The target was a cell wall hydrolase from Bacteroidota, possibly a single domain of it.

Target sequence: MATLFGTACIVAACGTGWFVTKDYAENKECLAMNIYHEARGESIEGQYAVAHVTMNRVSDDRWDNNICDVVYQPKQFSWTHTILDHTPKDKKAWAIANEVARATLDGRVSDNTSNSTHYHAEYVNPFWTDDYEEVKQIGIHIFYR

Starting minibinder sequence: QTLEELRAFARALPEAARRYARERGEDPDQAEKELRIYIPFVELFDTAEEAKAFLRKNVPGFQ

Backbone model:
């Protein structure tokens, strides 16, 4: 059993670090889940683009200011309600999505979507495309701001 | 090409990009930053085939 002195010192020293680490871990998991389900077959450029659309929404007053709330907002990302088990089955794709999420949260990669807040797969025609400016296509996704 | 060689290739990309940018009068810090992003991904794969597939998809000009 660890000594009470050692245990108490670790808990006291990591108290604020625990809350920061927990918030970061939750943010990374929610962001990585969205990247995985929306873009796991895309290049990392395409995955960063999906990640940055999520972050751009978080920074925009039209959406919640919390990553998990933006990702799980009803009717935004269909995987959140059309899939019973969200557990990522492709472990390599999941590892890639987590590194994309980490790099995005750490600010290591610039927004490659020019502040886009919307996108759709090239084979769909959403009603809202007339309301936004088409920015670029990355892989199968067409991004709008 | 072995997995270790592909990882070494990815680790060498940022300095090569820096040198190339400097020779062309471009920003070497930006070129290095852009290529450094691939290093952690190549470390995720267990086989050379996975790493090659990743590099072909993501790094312009990789064969």
């Amino acid at each position: 059993m660890a000594t009470l002195f050692g245990t108490a010192c670790i808990v006291a020293a990591c108290g604020t670090g625990w809350f920061v680490t927990k918030d970061y871990a939750e943010n990374k998991e929610c962001l990585a889940m969205n990247i995985y389900h929306e873009a796991r077959g895309e290049s990392i450029e395409g995955q960063y683009a999906v990640a940055h659309v999520t972050m751009n929404r978080v920074s925009d007053d039209r959406w919640d200011n919390n990553i998990c709330d933006v990702v799980y907002q009803p009717k935004q990302f269909s995987w959140t309600h059309t899939i019973l088990d969200h557990t990522p089955k492709d472990k390599k794709a999941w590892a890639i999505a987590n590194e994309v999420a980490r790099a995005t949260l750490d600010g290591r990669v610039s927004d490659n979507t020019s502040n886009s807040t919307h996108y759709h797969a090239e084979y769909v025609n959403p009603f809202w495309t007339d309301d936004y400016e088409e920015v670029k296509q990355i892989g199968i996704h067409i991004f709008y701001r | 090409q072995t997995l270790e060689e592909l990882r070494a290739f990815a680790r060498a990309l940022p300095e090569a990009a820096r040198r190339y940018a400097r020779e062309r009068g471009e920003d070497p810090d930006q070129a290095e930053k852009e290529l450094r992003i691939y290093i952690p991904f190549v470390e995720l794969f267990d086989t050379a085939e996975e790493a090659k597939a990743f590099l072909r998809k993501n790094v312009p000009g990789f064969q």

All structures and effects described here were computed, and none was measured experimentally.

## Mutant 1

Editing the starting binder with K33L+Y38I+N58G was predicted to be highly deleterious, and no reliable complex emerged. Binder K33, in the second helix, had only grazed target R108. Binder Y38, in the same helix, and N58, in the third, had both rested against target I44, with N58 also touching S43 and hydrogen bonding to the I44 backbone. Glycine cannot make that side-chain bond, although the combined edits left the cause uncertain.

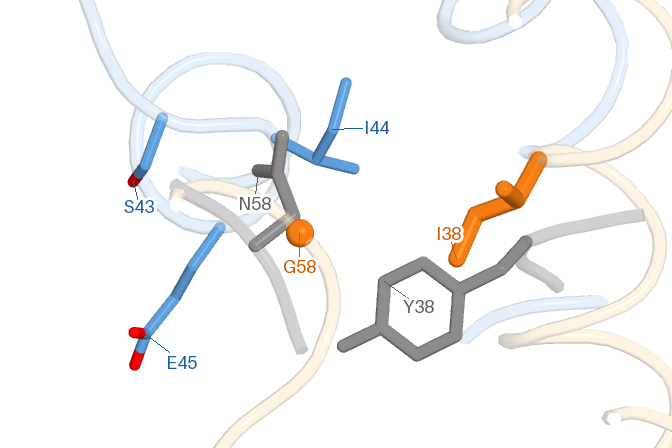
The N58G and Y38I edits near target S43, I44 and E45, with old side chains gray, new ones orange and target residues blue. The close-ups each come from a single predicted structure, whose polar contacts are dashed; a bond that most other predictions lack is treated as absent in the text.

## Mutant 2

With A12R+L13D, the modelled interface deteriorated. Neither position, both in the binder's first helix, touched the target consistently before or after. Elsewhere, binder F41 and F54 gained contact with target Y48 and I96, respectively, while binder P40 lost target E99 and binder K57 stopped resting against target S43. Replacing nonpolar side chains with charged ones may have disturbed the binder's own packing and shifted it on the target.

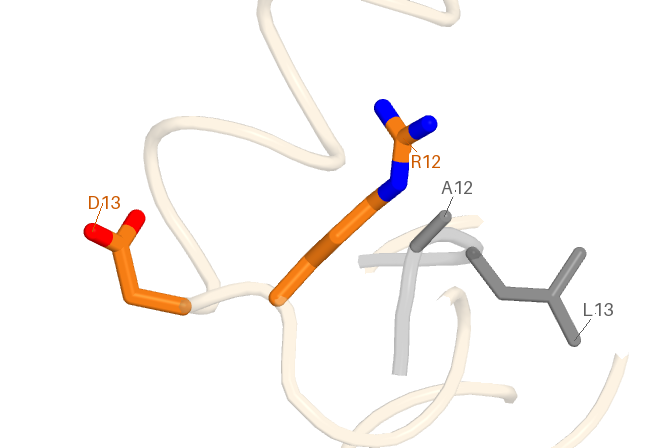
A12R and L13D, with the old binder superimposed on the new pose and no target residue close enough to draw.

## Mutant 3

The combination Y38I+F41Q+D46N was predicted to be very harmful, leaving the binder without a dependable placement. Binder F41, in the second helix, had lain against target I44, I96, E99 and V100, a largely nonpolar patch that probably suited glutamine poorly. The other edits removed the Y38 ring beside target I44 and neutralized binder D46, a loop residue that had formed a salt bridge with target K92.

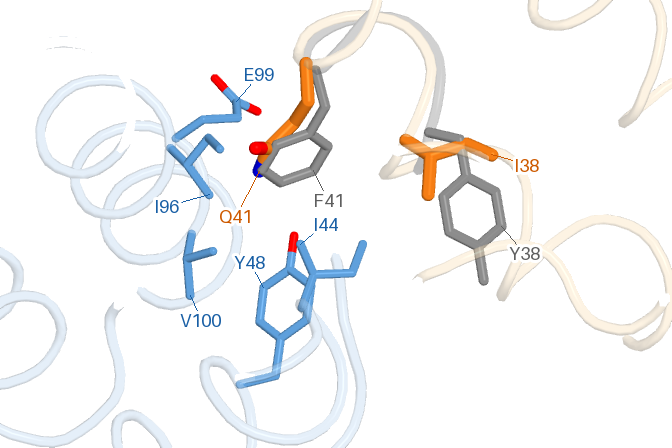
F41Q and Y38I superimposed on the earlier pose, with target I44, Y48, I96, E99 and V100.

## Mutant 4

K33S+L44F+D46S caused a large deterioration of the modelled interface, and the binder's position became uncertain. Binder L44, at the end of the second helix, had sat against A95 and I96 of a target helix, where a rigid phenyl ring may have fitted badly. Serine at binder position 46 could not preserve the salt bridge to target K92. Binder K33 had had little contact to lose.

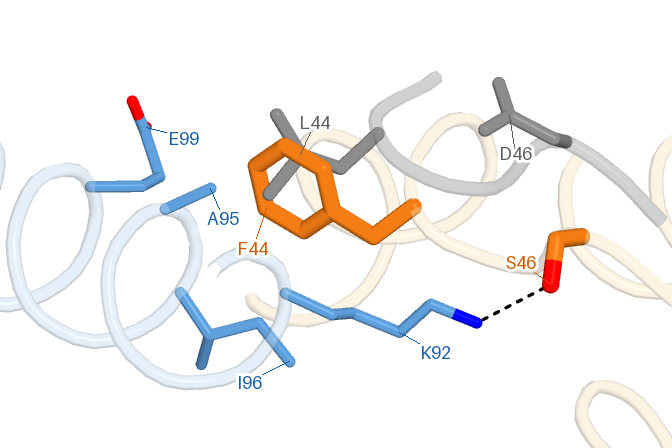
L44F and D46S beside target K92, A95, I96 and E99.

## Mutant 5

Y38L+F41G+F45W was predicted to be strongly deleterious and gave no trustworthy binding arrangement. Glycine removed the binder side chain that had spanned target I44, I96, E99 and V100, and it may also have destabilized the second helix. A larger ring at binder loop position 45, formerly against target I96, evidently did not compensate for this and the change to Y38 beside target I44.

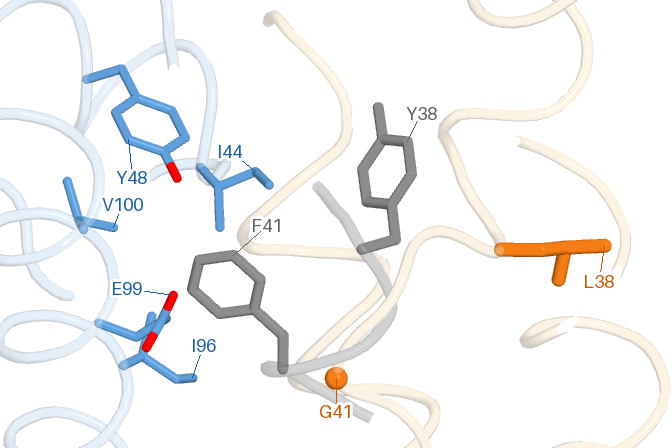
F41G and Y38L overlaid on the earlier pose, near target I44, Y48, I96, E99 and V100.

## Mutant 6

The modelled interface deteriorated sharply with F41L+L44K+D46F, and the complex could not be placed with confidence. Leucine kept binder position 41 nonpolar, but lysine introduced a charge where binder L44 had met target A95 and I96. Phenylalanine also removed the acidic partner of target K92. Together, these two edits might have left the binder's new lysine near the target's lysine without a balancing charge.

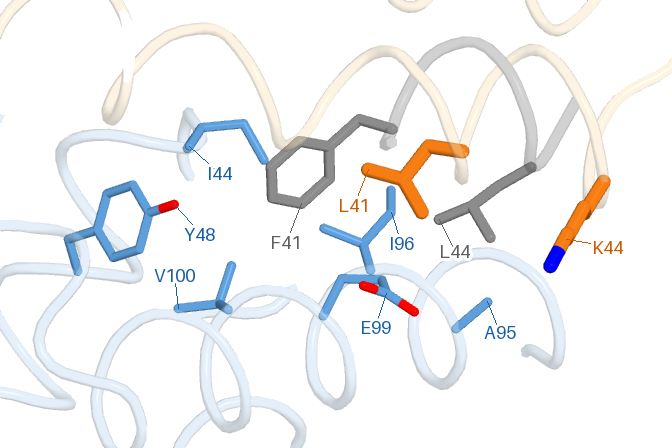
F41L and L44K among target I44, Y48, A95, I96, E99 and V100.

## Mutant 7

A large harmful effect was predicted for P40T+F41G+L44Y, for which no convincing complex was found. All three positions in the binder's second helix had faced the same target helix: P40 at E99, F41 at I96, E99 and V100, and L44 at A95 and I96. Emptying position 41 while enlarging position 44 plausibly spoiled the fit between the helices.

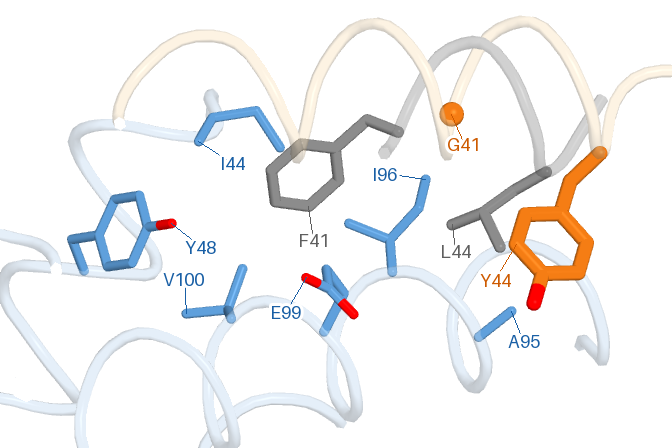
F41G and L44Y with target I44, Y48, A95, I96, E99 and V100.

## Mutant 8

L44F+F54L was predicted to be highly deleterious, with no well-defined docking. The edits put a ring in place of the binder leucine facing target A95 and I96, and took one from the third helix, where binder F54 had touched target I44. Both positions stayed hydrophobic, which suggested that shape mattered as well as nonpolar character.

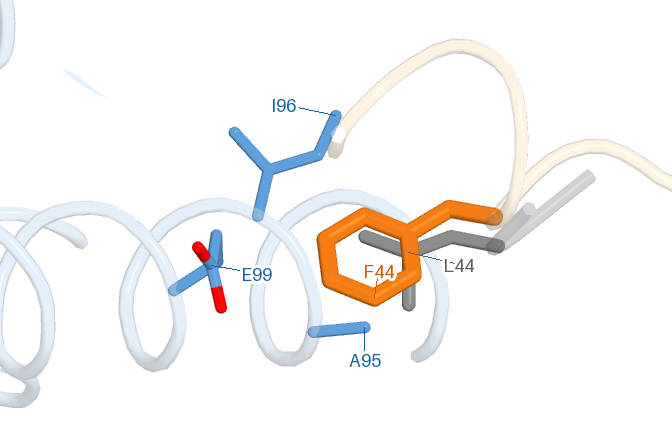
L44F next to target A95, I96 and E99.

## Mutant 9

Under E50A+K57I, the modelled interface deteriorated severely and no longer had a reliable geometry. Both edits removed charges from the binder's third helix. Binder E50 had only brushed target K92, whereas binder K57 had lain along target S43 and hydrogen bonded to the backbone of G41 in the same loop. An isoleucine side chain cannot donate that bond, which offered one possible explanation.

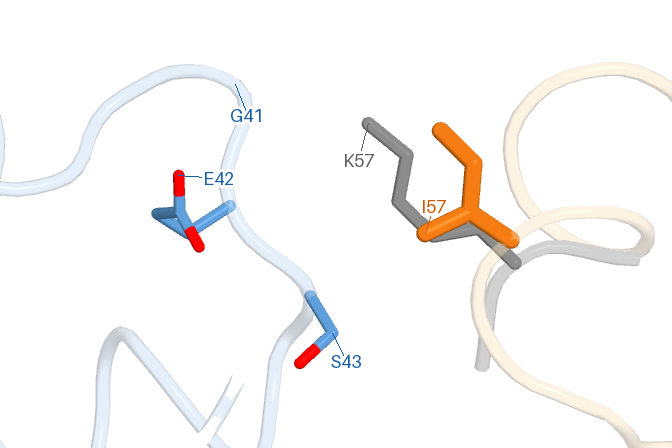
K57I beside target G41, E42 and S43.

## Mutant 10

P40L+D46V was predicted to be very harmful, and the binder found no secure position. Leucine might have kept the contact that binder P40 made with target E99, but valine could not replace the salt bridge from binder D46 to target K92. Every mutant lacking D46 had fared badly, though always with other edits present. The starting binder remained the best design so far.

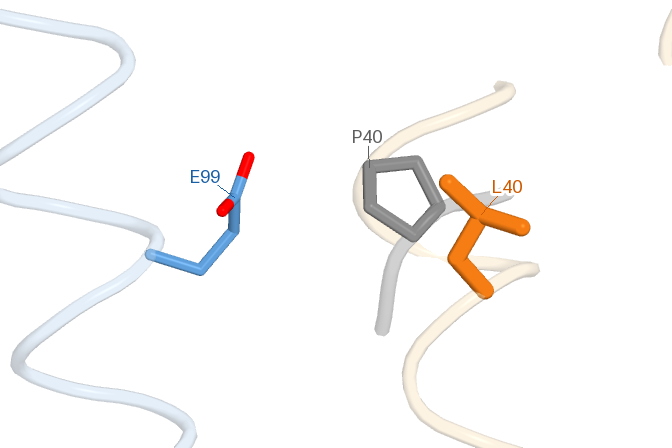
P40L beside target E99.

## Mutant 11

F41L+F45A was predicted to be beneficial. Binder L41 kept contact with target I44, I96 and E99 but no longer reached V100, and binder A45 lacked the old phenylalanine's contact with target I96. Binder L44 also lost I96, while binder I37 gained target E99 and V100. Removing the two rings may have let the second helix settle differently. The result also suggested that F41L had not by itself caused the decline in mutant 6. Both edits were carried forward.

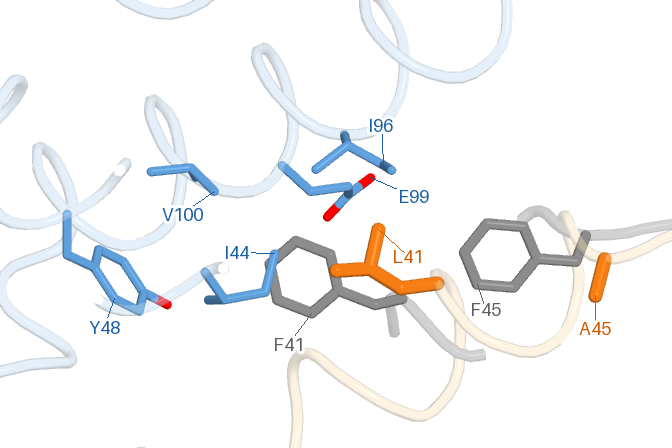
F41L and F45A near target I44, Y48, I96, E99 and V100.

## Mutant 12

With L44I+A45L added to mutant 11, the modelled interface improved. Binder L44 had touched only target A95, whereas isoleucine reached K92, A95 and I96. Binder D46 also gained close contact with K92 alongside its salt bridge. Isoleucine branches nearer the backbone and may have fitted this surface better. Binder L45, like the alanine before it, made no lasting target contact, but an indirect contribution could not be excluded. This became the best design so far.

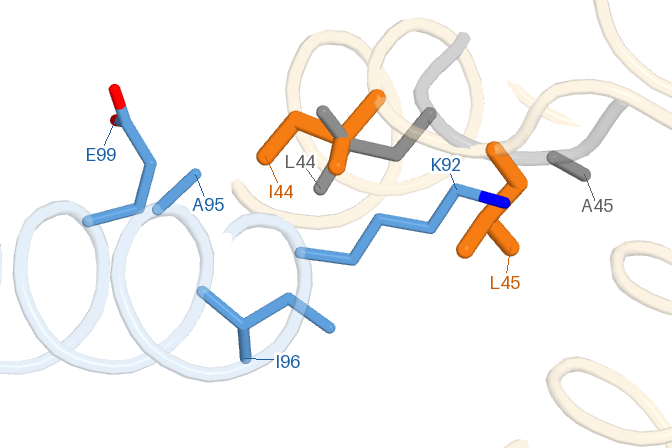
L44I and A45L with target K92, A95, I96 and E99.

## Mutant 13

Introducing Q30A+N58L into mutant 12 was predicted to be strongly deleterious and left the docking unresolved. Binder Q30, in the second helix, had only skimmed the target loop R108 to S110. Binder N58 had touched target S43 and I44 and hydrogen bonded to the I44 backbone. Leucine is similar in size but lacks the amide, so the lost bond was a plausible cause.

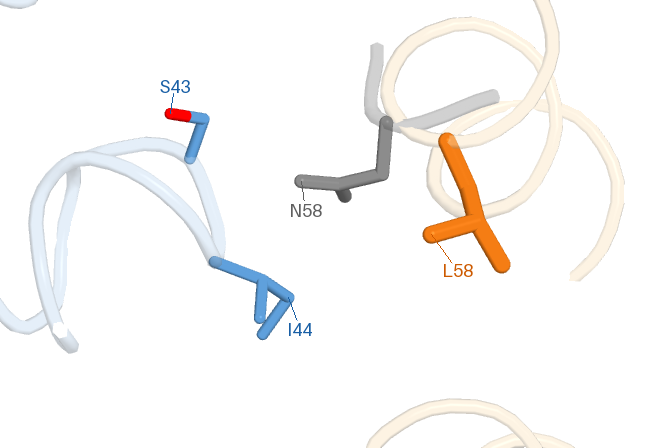
N58L superimposed on the earlier pose, beside target S43 and I44.

## Mutant 14

I37K+P40G brought a steep deterioration of the modelled interface, with no credible pose. Binder I37 had by then been resting against target Y48 and V100, where lysine would probably have had to bury its charge. Glycine removed the ring by which binder P40 touched target E99 and may have made the second helix more flexible.

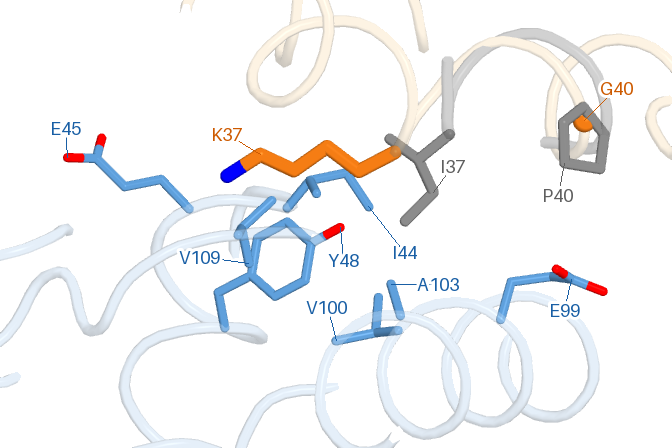
I37K and P40G overlaid on the earlier pose, with target residues including Y48, E99, V100 and A103.

## Mutant 15

The loop edits L45W+D46Y were predicted to be highly harmful and yielded no dependable complex. Binder L45 had made no persistent target contact, but binder D46 had both touched target K92 and formed a salt bridge with it. Tyrosine abolished that charge pairing, and two adjacent large rings may also have distorted the short loop.

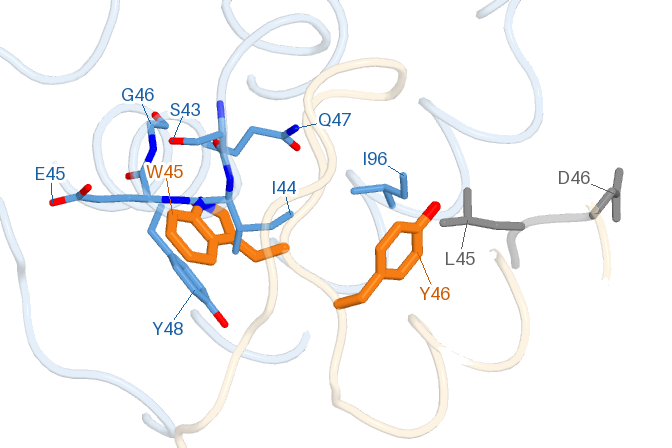
L45W and D46Y laid onto the earlier pose, with target S43 to Y48 and I96.

## Mutant 16

For I37F+L45Y, the modelled interface deteriorated greatly, although a pose was still obtained. Binder position 37 exchanged its contacts with target Y48 and V100 for the loop residues R108 and V109, as though the ring did not fit the space that isoleucine had occupied. Binder Y45 gained contact with target K92. The new contacts evidently did not offset whatever the two edits had cost.

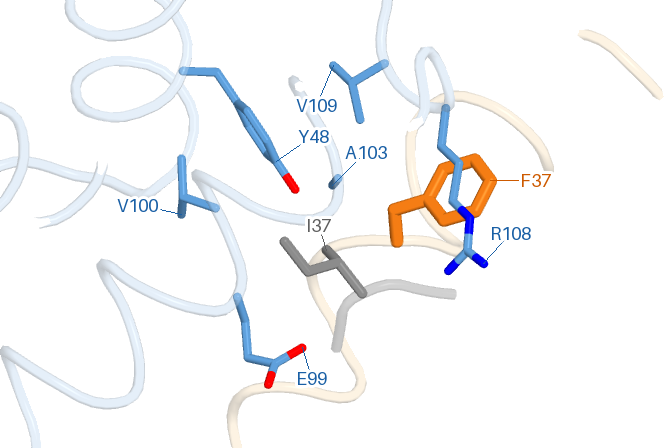
I37F among target Y48, E99, V100, A103, R108 and V109.

## Mutant 17

E50Y+N58R was predicted to be severely deleterious, and the binder's placement was unreliable. In the best design so far, binder E50 had lain against target K92 and formed a salt bridge that tyrosine could not retain. Arginine can donate hydrogen bonds, but it was probably too long to reproduce the fit of binder N58 against target S43 and the I44 backbone.

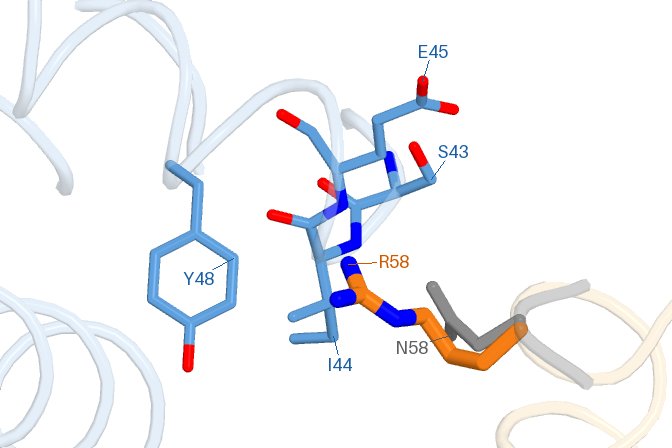
N58R superimposed on the earlier pose, near target S43, I44, E45 and Y48.

## Mutant 18

A17G+R19E+P40I was predicted to be helpful. Binder positions 17 and 19, in the first helix, had no consistent target contact before or after, and binder I40 touched target E99 as proline had. Binder E34 gained a hydrogen bond to the backbone of target S110, while binder I37 lost target Y48. Replacing proline restores a backbone NH and may have regularized the second helix, though no edit could be credited alone. All three were carried forward.

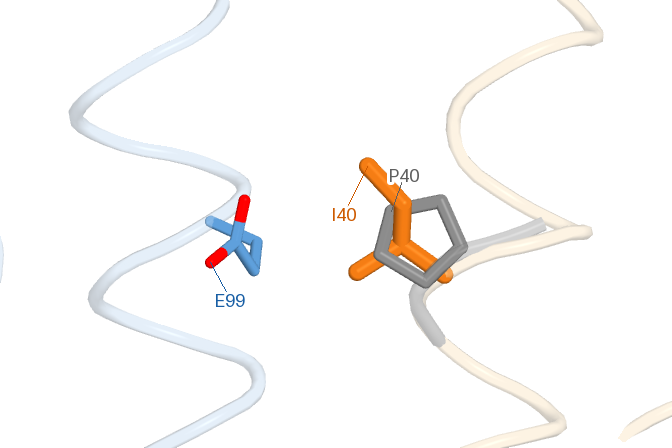
P40I next to target E99.

## Mutant 19

Applied to mutant 18, Y38L+I40P+I44L made the modelled interface deteriorate substantially. Binder L38 still touched target I44, but binder P40 only grazed target E99, and binder L44 kept A95 while losing K92 and I96. Binder E34 lost its hydrogen bond to target S110, binder I37 lost target V100, and binder E50 lost its packing against target K92. These losses were consistent with both isoleucines helping to seat the helix, although Y38L may have contributed.

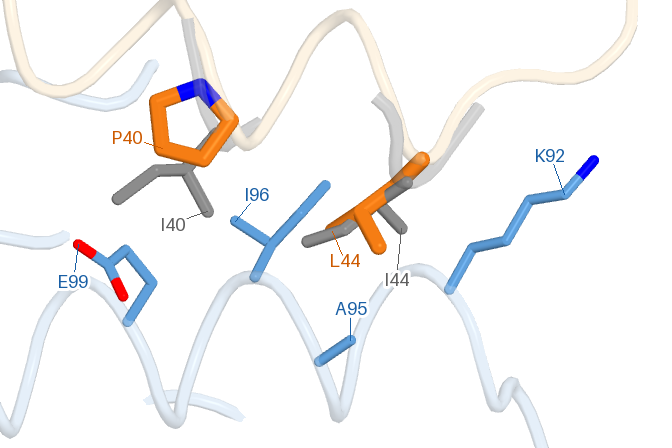
I44L and I40P with target K92, A95, I96 and E99.

## The resulting design and the target's preferences

Mutant 18 was the best design overall, differing from the start by A17G+R19E+P40I+F41L+L44I+F45L. Its modelled interface was much improved and was predicted with confidence.

Final sequence: QTLEELRAFARALPEAGREYARERGEDPDQAEKELRIYIILVEILDTAEEAKAFLRKNVPGFQ

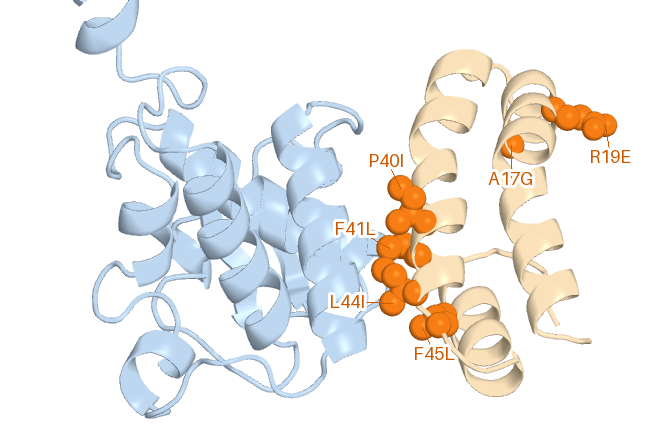
The whole final complex, with the target pale blue, the binder pale orange and side chains differing from the start as orange spheres.

The predictions favored medium-sized aliphatic side chains along the binder's second helix: I37 against target E99 and V100, I40 against E99, L41 against target I44, I96 and E99, and binder I44 against target K92, A95 and I96. Binder Y38 and F54 supplied aromatic contacts with target I44.

Around this nonpolar centre, the predictions favored specific polar partners. The acidic binder residues D46 and E50 paired with target K92, and binder K57 and N58 hydrogen bonded to the target backbone at G41 and I44. At the edge, binder Q30 and E34 bonded to the backbone of target R108 and S110, while binder K33 and E34 lay against target R108 and V109.

The predictions disfavored designs with aromatic or charged residues at binder positions 37 or 44, glycine or glutamine at 41, tryptophan or tyrosine at 45, or aspartate at 13. Designs replacing binder Y38, D46, E50, F54, K57 or N58 also fared poorly. Because every mutant combined edits, these preferences were inferred from groups of changes, but they consistently favored a close aliphatic fit with the surrounding salt bridges and backbone hydrogen bonds intact.